Engineer: The target is a bacterial DUF6036 domain-containing protein, and the binder is a 67-residue minibinder.

Target sequence: MKLIQDLREFIELLNSENVQYLVIGGWAYNRYAEPRITGDIDFFINGSAESEILIREVLEKFGFGDVLPPKDRSLFNKKILMLGKPPNRIDLITQIDGVTFDEAWKNREKGELDGLPVYFISVQDLLKNKKAAGRDKDLLDIKMLNRIYSFGGSDL

Starting binder sequence: MRTVYVPDLDIEVEVDEDGYADDFDLDGDDADAVFSLDEDDEVAAYVLFVDDEDVVRDFLERARRRR

Co-folded model of the target and the binder:
């Protein structure tokens, strides 16, 4: 998967600041299945106060310092933080269906995007998330992932 | 307070002098945001705070198609 320069810089900052994050959603699906068209990148992040300190540092270094709310207002009062630098957008998500961050972090898979090291949600936790979410596209993704990670031609 | 246009969201938002918008409606979600403006008073960057991923993503997909 090829990365645009802004997204590469963001991931490099996440890594250098030691942020706990997981690639989830369509970009994670594409790691485990045949690639398909997907939207913006989604990062599942730890919603702790410690993580917020690191995320603020990343955002300041990424050029978002002027759009950070005052420090007495948490970045994580809502589940989703969307970073917009038109036309590009990045999603930071602190809660997803079916999986806690601590559980997903424990099960994390090390991989890469365009040669850049990243952490992915595991296929097992991706399946839990899609099953809990239950959207029409998630049902199709579940069927595909089960076919790929089954025993291949077995009597399942 | 001033009104700014956000091209990639195709909306107008009222912001205070620090660029903050609070409790505005984004397709049924109560959103918060902080906007940065460039020298031409156009949006250079923003952070958007939302809870409903599906509602907001459907809204953003419709806005992207209108472009």
């Amino acid at each position: 998967m090829k990365l645009i320069q802004d997204l590469r810089e963001f991931i490099e900052l996440l890594n250098s600041e030691n942020v706990q994050y997981l690639v989830i959603g369509g970009w994670a699906y594409n790691r485990y299945a045949e690639p398909r068209i997907t939207g913006d990148i989604d990062f599942f992040i730890n919603g702790s106060a410690e993580s917020e300190i690191l995320i603020r540092e990343v955002l300041e270094k990424f050029g978002f310092g002027d759009v950070l709310p005052p420090k007495d207002r948490s970045l994580f009062n809502k589940k989703i933080l969307m970073l917009g630098k038109p036309p590009n957008r990045i999603d930071l998500i602190t809660q997803i269906d079916g999986v806690t961050f601590d559980e997903a972090w424990k099960n994390r898979e090390k991989g890469e995007l365009d040669g850049l090291p990243v952490y992915f949600i595991s296929v097992q936790d991706l399946l839990k998330n899609k099953k809990a979410a239950g959207r029409d596209k998630d049902l199709l993704d579940i069927k595909m992932l089960n076919r790929i990670y089954s025993f291949g031609g077995s009597d399942l | 307070m001033r009104t700014v246009y956000v091209p990639d969201l195709d909306i107008e938002v009222e912001v205070d002098e620090d660029g903050y918008a609070d409790d505005f409606d984004l397709d049924g979600d109560d959103a918060d945001a902080v906007f940065s403006l460039d020298e031409d008073d156009e949006v250079a960057a923003y952070v958007l705070f939302v809870d409903d991923e599906d509602v907001v993503r459907d809204f953003l997909e419709r806005a992207r198609r209108r472009r």

Where is the site?

Analyst: It centers on the target strand running from I80 to K85, with neighboring loops. The binder's fifth strand pairs with it through backbone hydrogen bonds, and the binder's helix lies alongside. All structures and outcomes here are computed, with no experimental check.

Engineer: Taking that design as the baseline, what does D22A do to affinity?

Analyst: It leaves predicted affinity about unchanged. Binder D22, on the third strand, forms a salt bridge with target R73, and alanine makes no lasting contact. That bridge seems dispensable, so the baseline stays.

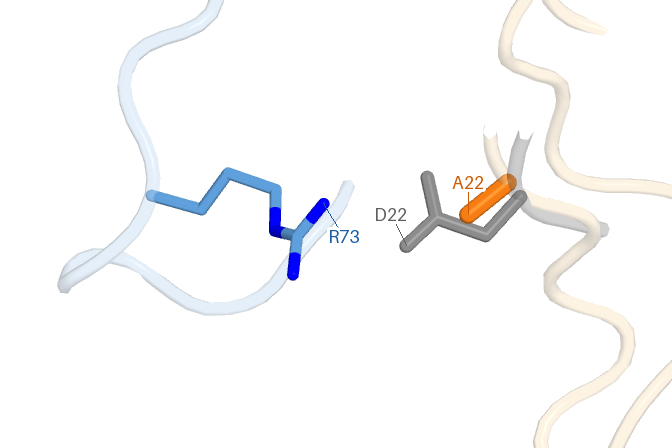
D22A near target R73, with the old side chain gray, the new one orange and target residues blue. Throughout, dashed lines are the polar contacts of just the one model drawn; the text follows the consensus of the predictions, so the two can differ.

Engineer: Would D51W make binding worse or better?

Analyst: Neither, in the predictions. Binder D51, in the loop after the pairing strand, rests against target K78 and hydrogen bonds to the K79 backbone. Tryptophan trades that bond for packing on K79, perhaps an even exchange. We keep aspartate.

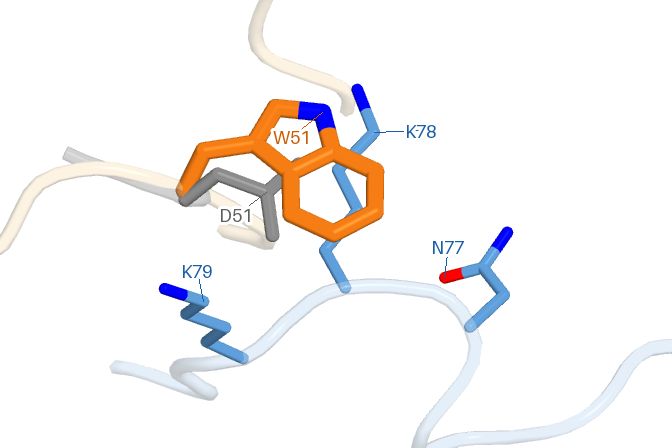
D51W beside target N77, K78 and K79.

Engineer: Suppose I order V50G with R57L. Does that mutant bind better or worse than the baseline?

Analyst: Worse, as modeled. Glycine keeps the strand's backbone bonds but loses valine's packing on target I80. On the binder's helix, leucine gives up arginine's salt bridges to target D42 and D91. Either loss could be responsible, and both mutations are dropped.

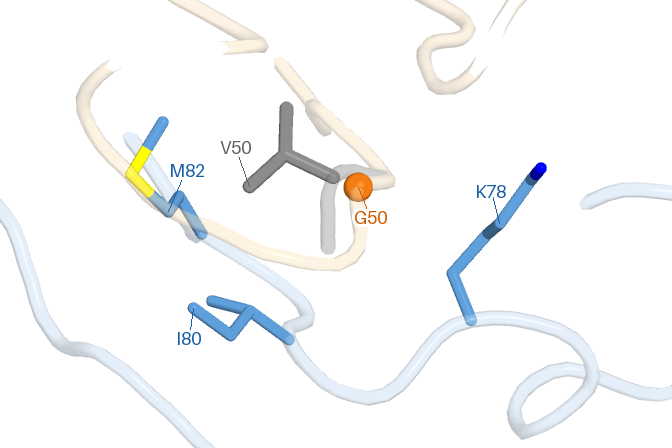
V50G with target K78, I80 and M82.

Engineer: Does D32S raise, lower or preserve binding?

Analyst: It roughly preserves predicted binding. Binder D32, on the fourth strand, only grazes target K78. Serine loses that touch while binder D51 picks up a salt bridge to K78, so little seems at stake. The baseline is unchanged.

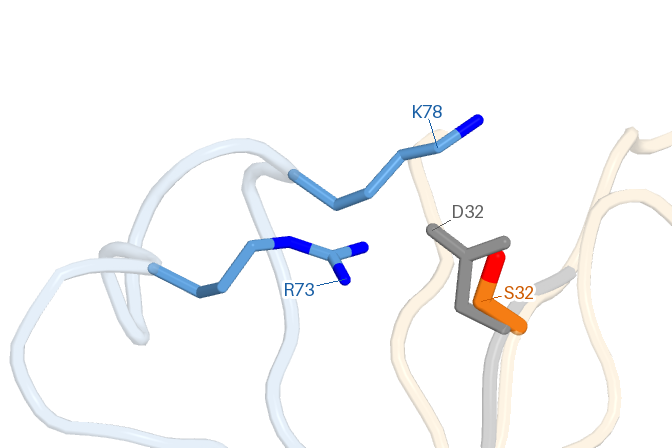
D32S near target R73 and K78.

Engineer: Could D51N give a tighter hold?

Analyst: No, the computed hold stays similar. Asparagine keeps the packing on target K78 and the bond to the K79 backbone, and binder D32 now pairs with K78. The charge at 51 appears unnecessary, but the mutation isn't adopted.

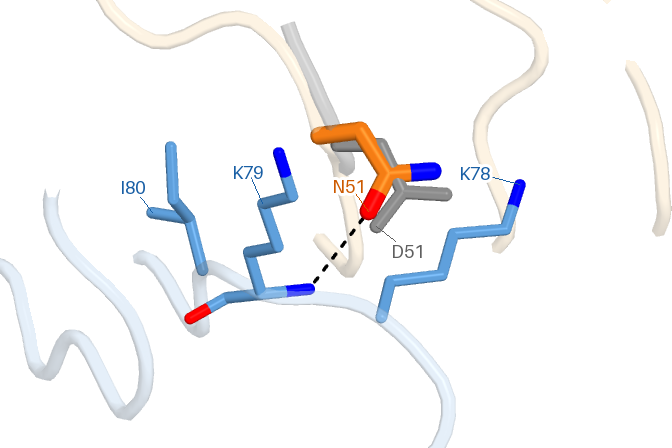
D51N beside target K78, K79 and I80.

Engineer: Tell me what E53L does to affinity.

Analyst: It raises predicted affinity. Binder E53, on the helix, packs on target I80 and pairs with R135, but also sits near the negative D42. Leucine keeps the packing and sheds both charge interactions. Removing the repulsion and placing a hydrophobic group against I80 probably outweighs the lost bridge. This becomes the baseline.

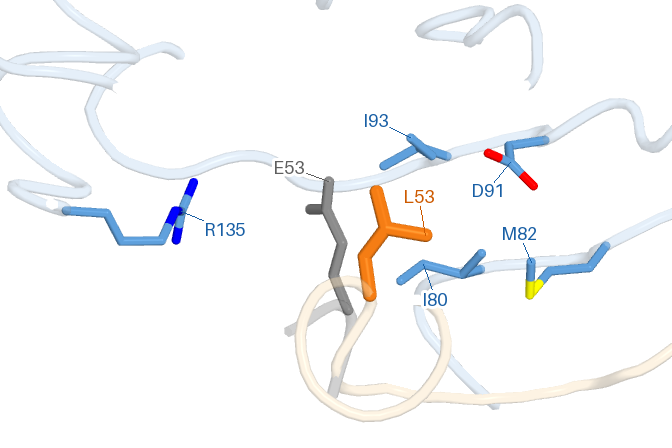
E53L among target I80, M82, D91, I93 and R135.

Engineer: Would A45H with V47I make binding worse or better?

Analyst: Better, the predictions say. Both lie on the pairing strand. Alanine packs only on target F64, whereas histidine also reaches V67 and K85 and hydrogen bonds to D66 and the G63 backbone. Isoleucine keeps valine's hydrophobic partners, target F64, V67, L81 and L83. Binder S36 also gains a bond to D66. The credit can't be divided, and both mutations join the baseline.

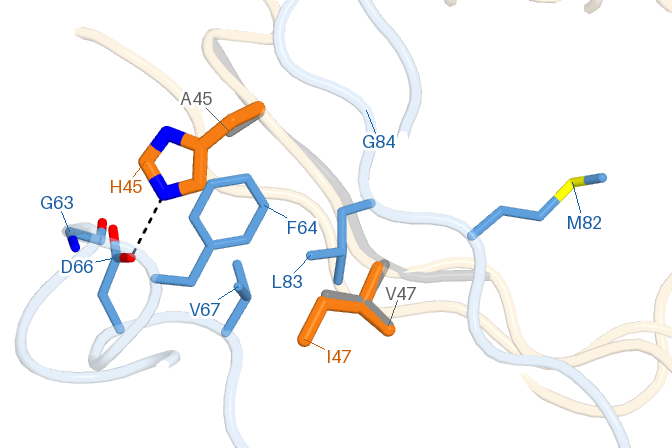
A45H and V47I with target G63, F64, D66, V67 and L83.

Engineer: Is D54E expected to bind better or worse than that baseline?

Analyst: Better, predicted binding improves. Aspartate on the binder's helix already packs and forms a salt bridge with target R135. Glutamate keeps those and adds a bridge to K137, probably thanks to its longer reach. It is carried forward.

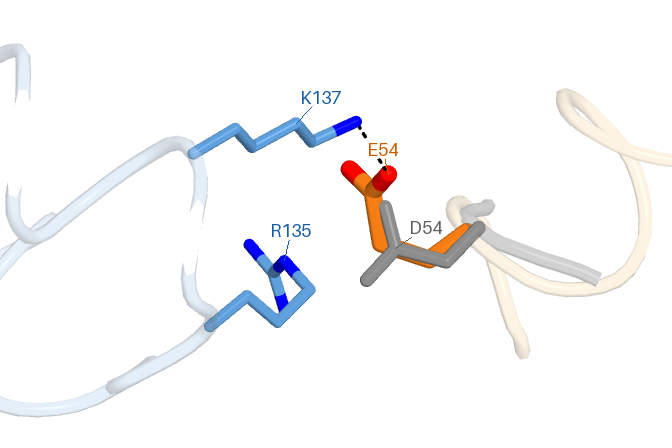
D54E facing target R135 and K137.

Engineer: Does V34S raise, lower or preserve binding?

Analyst: It lowers computed binding. Binder V34, on the fourth strand, lies against target V67. Serine still touches it and adds a bond to its backbone, but a small polar group is likely a poorer partner for that hydrophobic side chain. Valine stays.

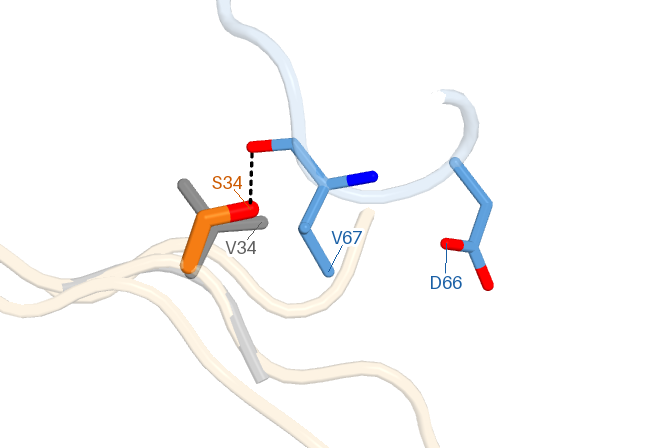
V34S next to target D66 and V67.

Engineer: Could I47G with F49V tighten the hold?

Analyst: No, the predicted hold is far looser. Glycine gives up isoleucine's hydrophobic cluster and merely brushes target V67 and M82. Farther along the strand, phenylalanine contacts target P69, L75, K78 and L81, while valine reaches only K78. Together they presumably hollow out the interface, and neither is kept.

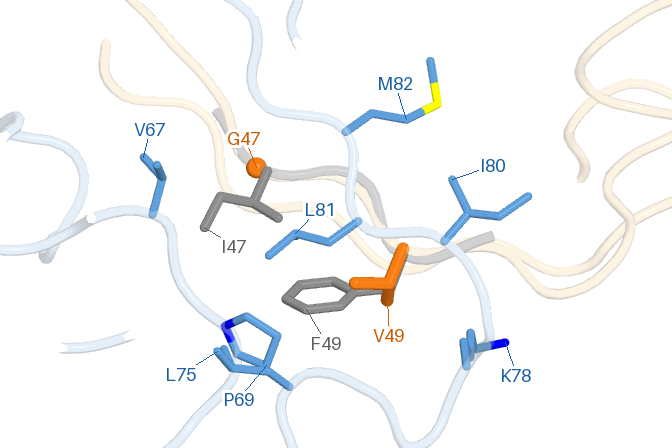
I47G and F49V with target V67, P69, L75, K78 and L81.

Engineer: What happens to affinity with Y46F?

Analyst: Predicted affinity falls. On the pairing strand, both residues pack on target G84 and bond to it through the backbone. The contacts don't explain why losing the hydroxyl matters, but tyrosine stays.

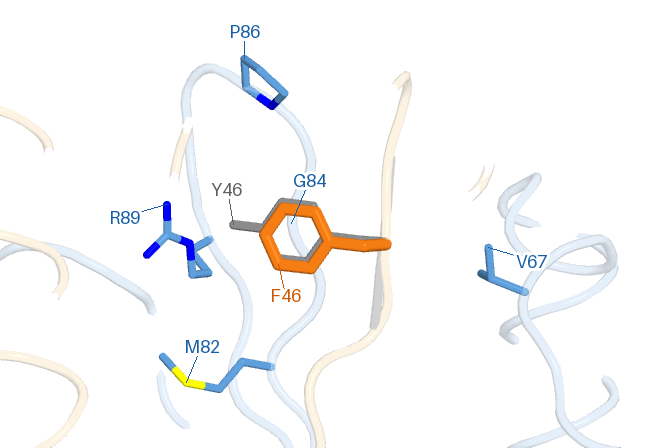
Y46F near target M82, G84, P86 and R89.

Engineer: Would L48R leave the binder worse or better off?

Analyst: Far worse, as modeled. Arginine keeps the backbone pairing with target M82 but loses leucine's packing on it. Binder D8 and D22 also lose their bridges to target R89 and R73, and binder I47 loses target F64. A charge at this hydrophobic spot may unsettle the wider interface. We keep leucine.

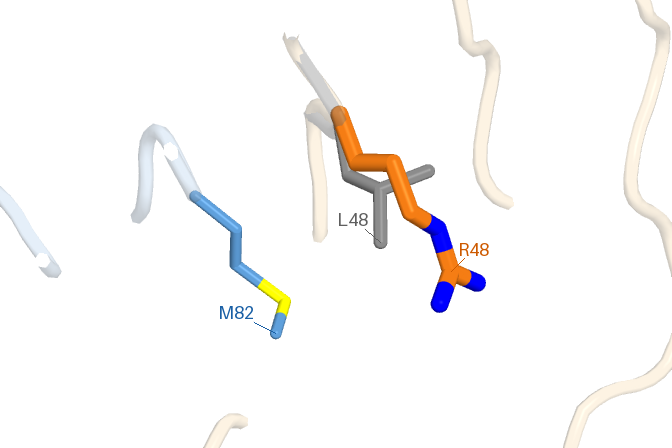
L48R against target M82.

Engineer: If I order A44L with D51G, should I expect better or worse binding?

Analyst: Worse, by prediction. At strand position 44, alanine and leucine alike only skim the target around G84 and P86. Glycine at 51 loses the packing on target K78 and the bond to K79, and binder R57 loses its bridge to target D91. Neither mutation can be singled out, and the baseline stands.

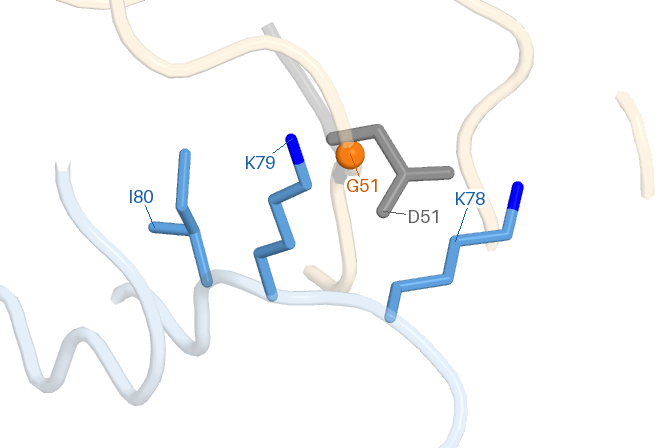
D51G beside target K78, K79 and I80.

Engineer: Does L53K raise, lower or preserve binding?

Analyst: It lowers predicted binding. Lysine still packs on target I80 and adds a salt bridge to D42, while binder D8 and R64 lose bridges to target R89 and D40. Leucine outperforms both glutamate and lysine, suggesting this spot prefers a hydrophobic side chain to either charge. Leucine remains.

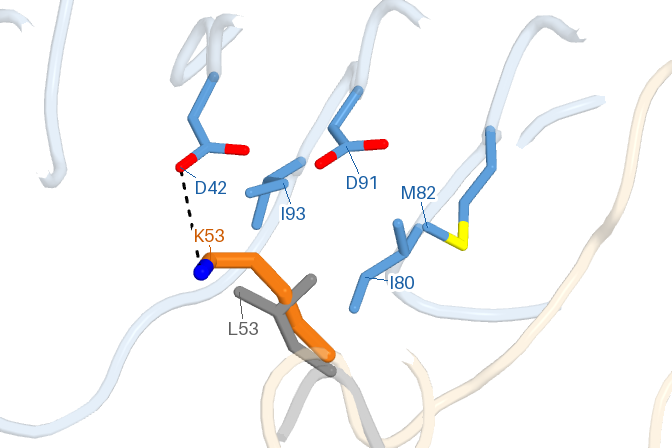
L53K among target D42, I80, M82, D91 and I93.

Engineer: Could V50N give a tighter hold?

Analyst: No, the modeled hold is looser. Asparagine keeps the backbone bonds to target K79 and I80 but loses valine's packing on I80 and M82. A polar amide probably suits those hydrophobic neighbors poorly, so valine stays.

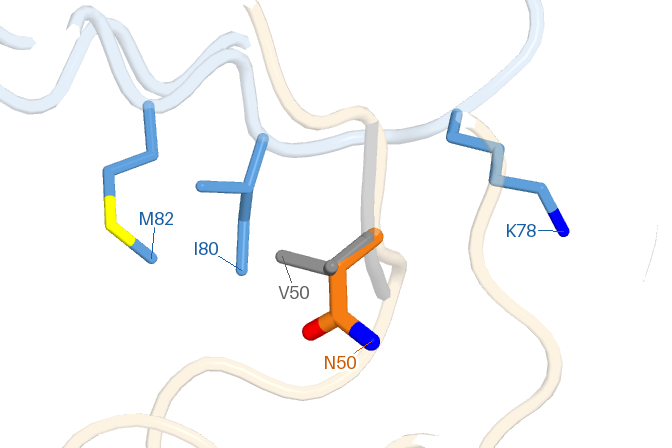
V50N with target K78, I80 and M82.

Engineer: What does D51Y do to affinity?

Analyst: It lowers predicted affinity. Tyrosine keeps contact with target K78 but loses the bond to K79, and binder V50 comes off target M82. Tryptophan loses that same bond without penalty on the starting design, so the bond alone doesn't explain this. Aspartate stays.

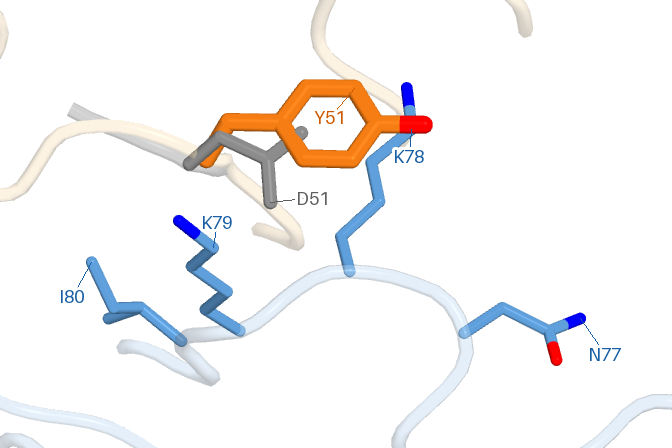
D51Y beside target N77, K78, K79 and I80.

Engineer: Would F49L make binding worse or better?

Analyst: Far worse, in the predictions. Leucine still meets target K78 and L81 but no longer reaches P69 or L75. Hydrophobicity alone seems insufficient, and the broad ring is probably needed to span this patch. Phenylalanine is retained.

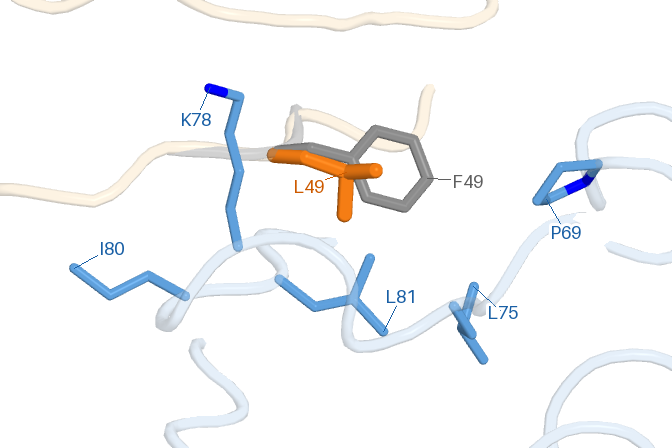
F49L with target P69, L75, K78, I80 and L81.

Engineer: Would a V34Y mutant bind better or worse than the baseline?

Analyst: Worse, computed binding drops. Tyrosine keeps target V67, adds packing on P69 and hydrogen bonds to R73. Binder D22 loses its bridge to R73, though D22A suggests that costs little, and binder R57 comes near the positive target K137. The ring may shift the fit, but the cause is unclear. We keep valine.

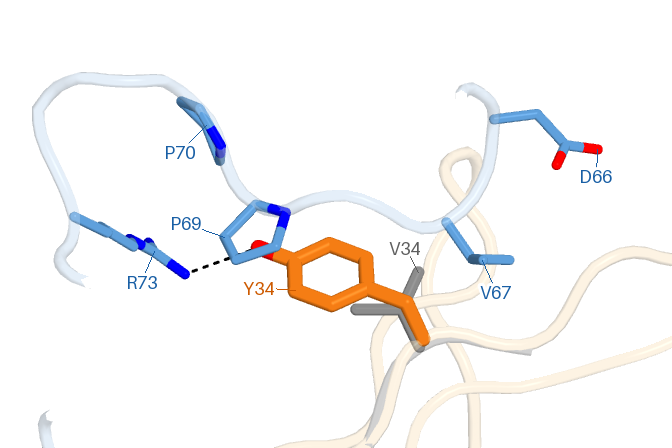
V34Y near target V67, P69, P70 and R73.

Engineer: Does V50W raise, lower or preserve binding?

Analyst: It lowers predicted binding. Tryptophan keeps the backbone bonds and packing on target I80 but loses M82. Binder helix residues E54, V56 and L60 also lose target K137, M82 and R89, respectively, so the bulky ring may displace the helix. Valine stays.

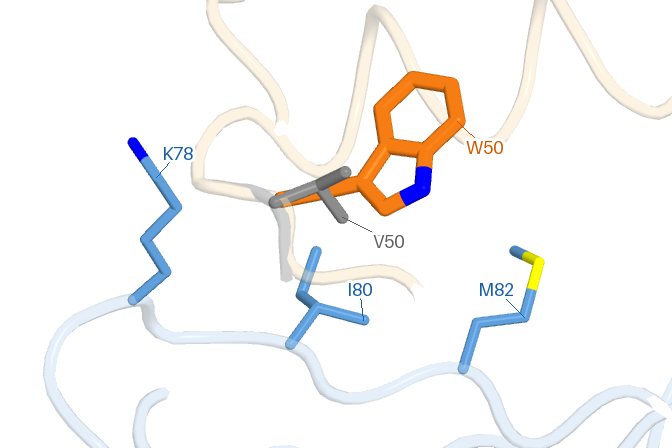
V50W with target K78, I80 and M82.

Engineer: Which design comes out best overall?

Analyst: The one carrying A45H, V47I, E53L and D54E. It is predicted to bind far better than the start, with a confidently modeled interface.

Final binder sequence: MRTVYVPDLDIEVEVDEDGYADDFDLDGDDADAVFSLDEDDEVAHYILFVDDLEVVRDFLERARRRR

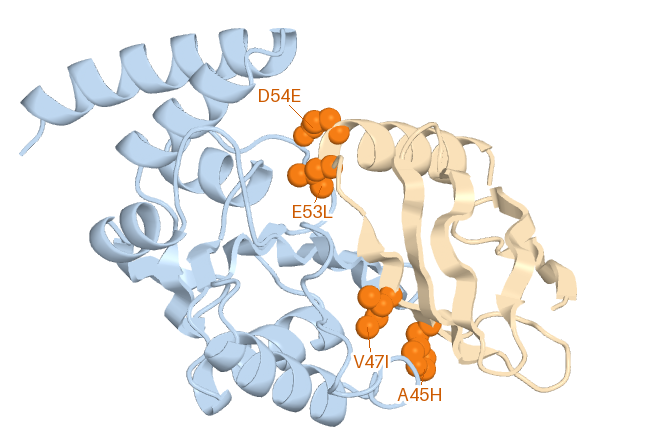
The final complex, with the target pale blue, the binder pale orange and side chains that differ from the start as orange spheres.

Engineer: So what does this target want from a binder?

Analyst: The predictions favor a strand that pairs with the target's backbone from K79 to G84 and carries well-fitted hydrophobic side chains. Binder I47 covers target F64, V67, L81 and L83, and L48 rests on M82. Position 49 favors phenylalanine reaching P69 and L75, and 50 favors compact valine against I80 and M82. Tyrosine is preferred at 46 and valine at 34. Histidine at 45, bonding to target G63 and D66, is favored in combination with I47.

On the binder's helix, they favor leucine at 53 against target I80 and glutamate at 54 reaching R135 and K137. Binder R57 pairs with target D42 and D91, though its contribution isn't isolated. Binder positions 22 and 32 look tolerant, and 51 only partly so.

The predictions argue against a charge at 48 or 53, a smaller side chain at 49, and polar or bulky replacements at 34 and 50. An added hydrogen bond or salt bridge doesn't reliably make up for a poorer hydrophobic fit.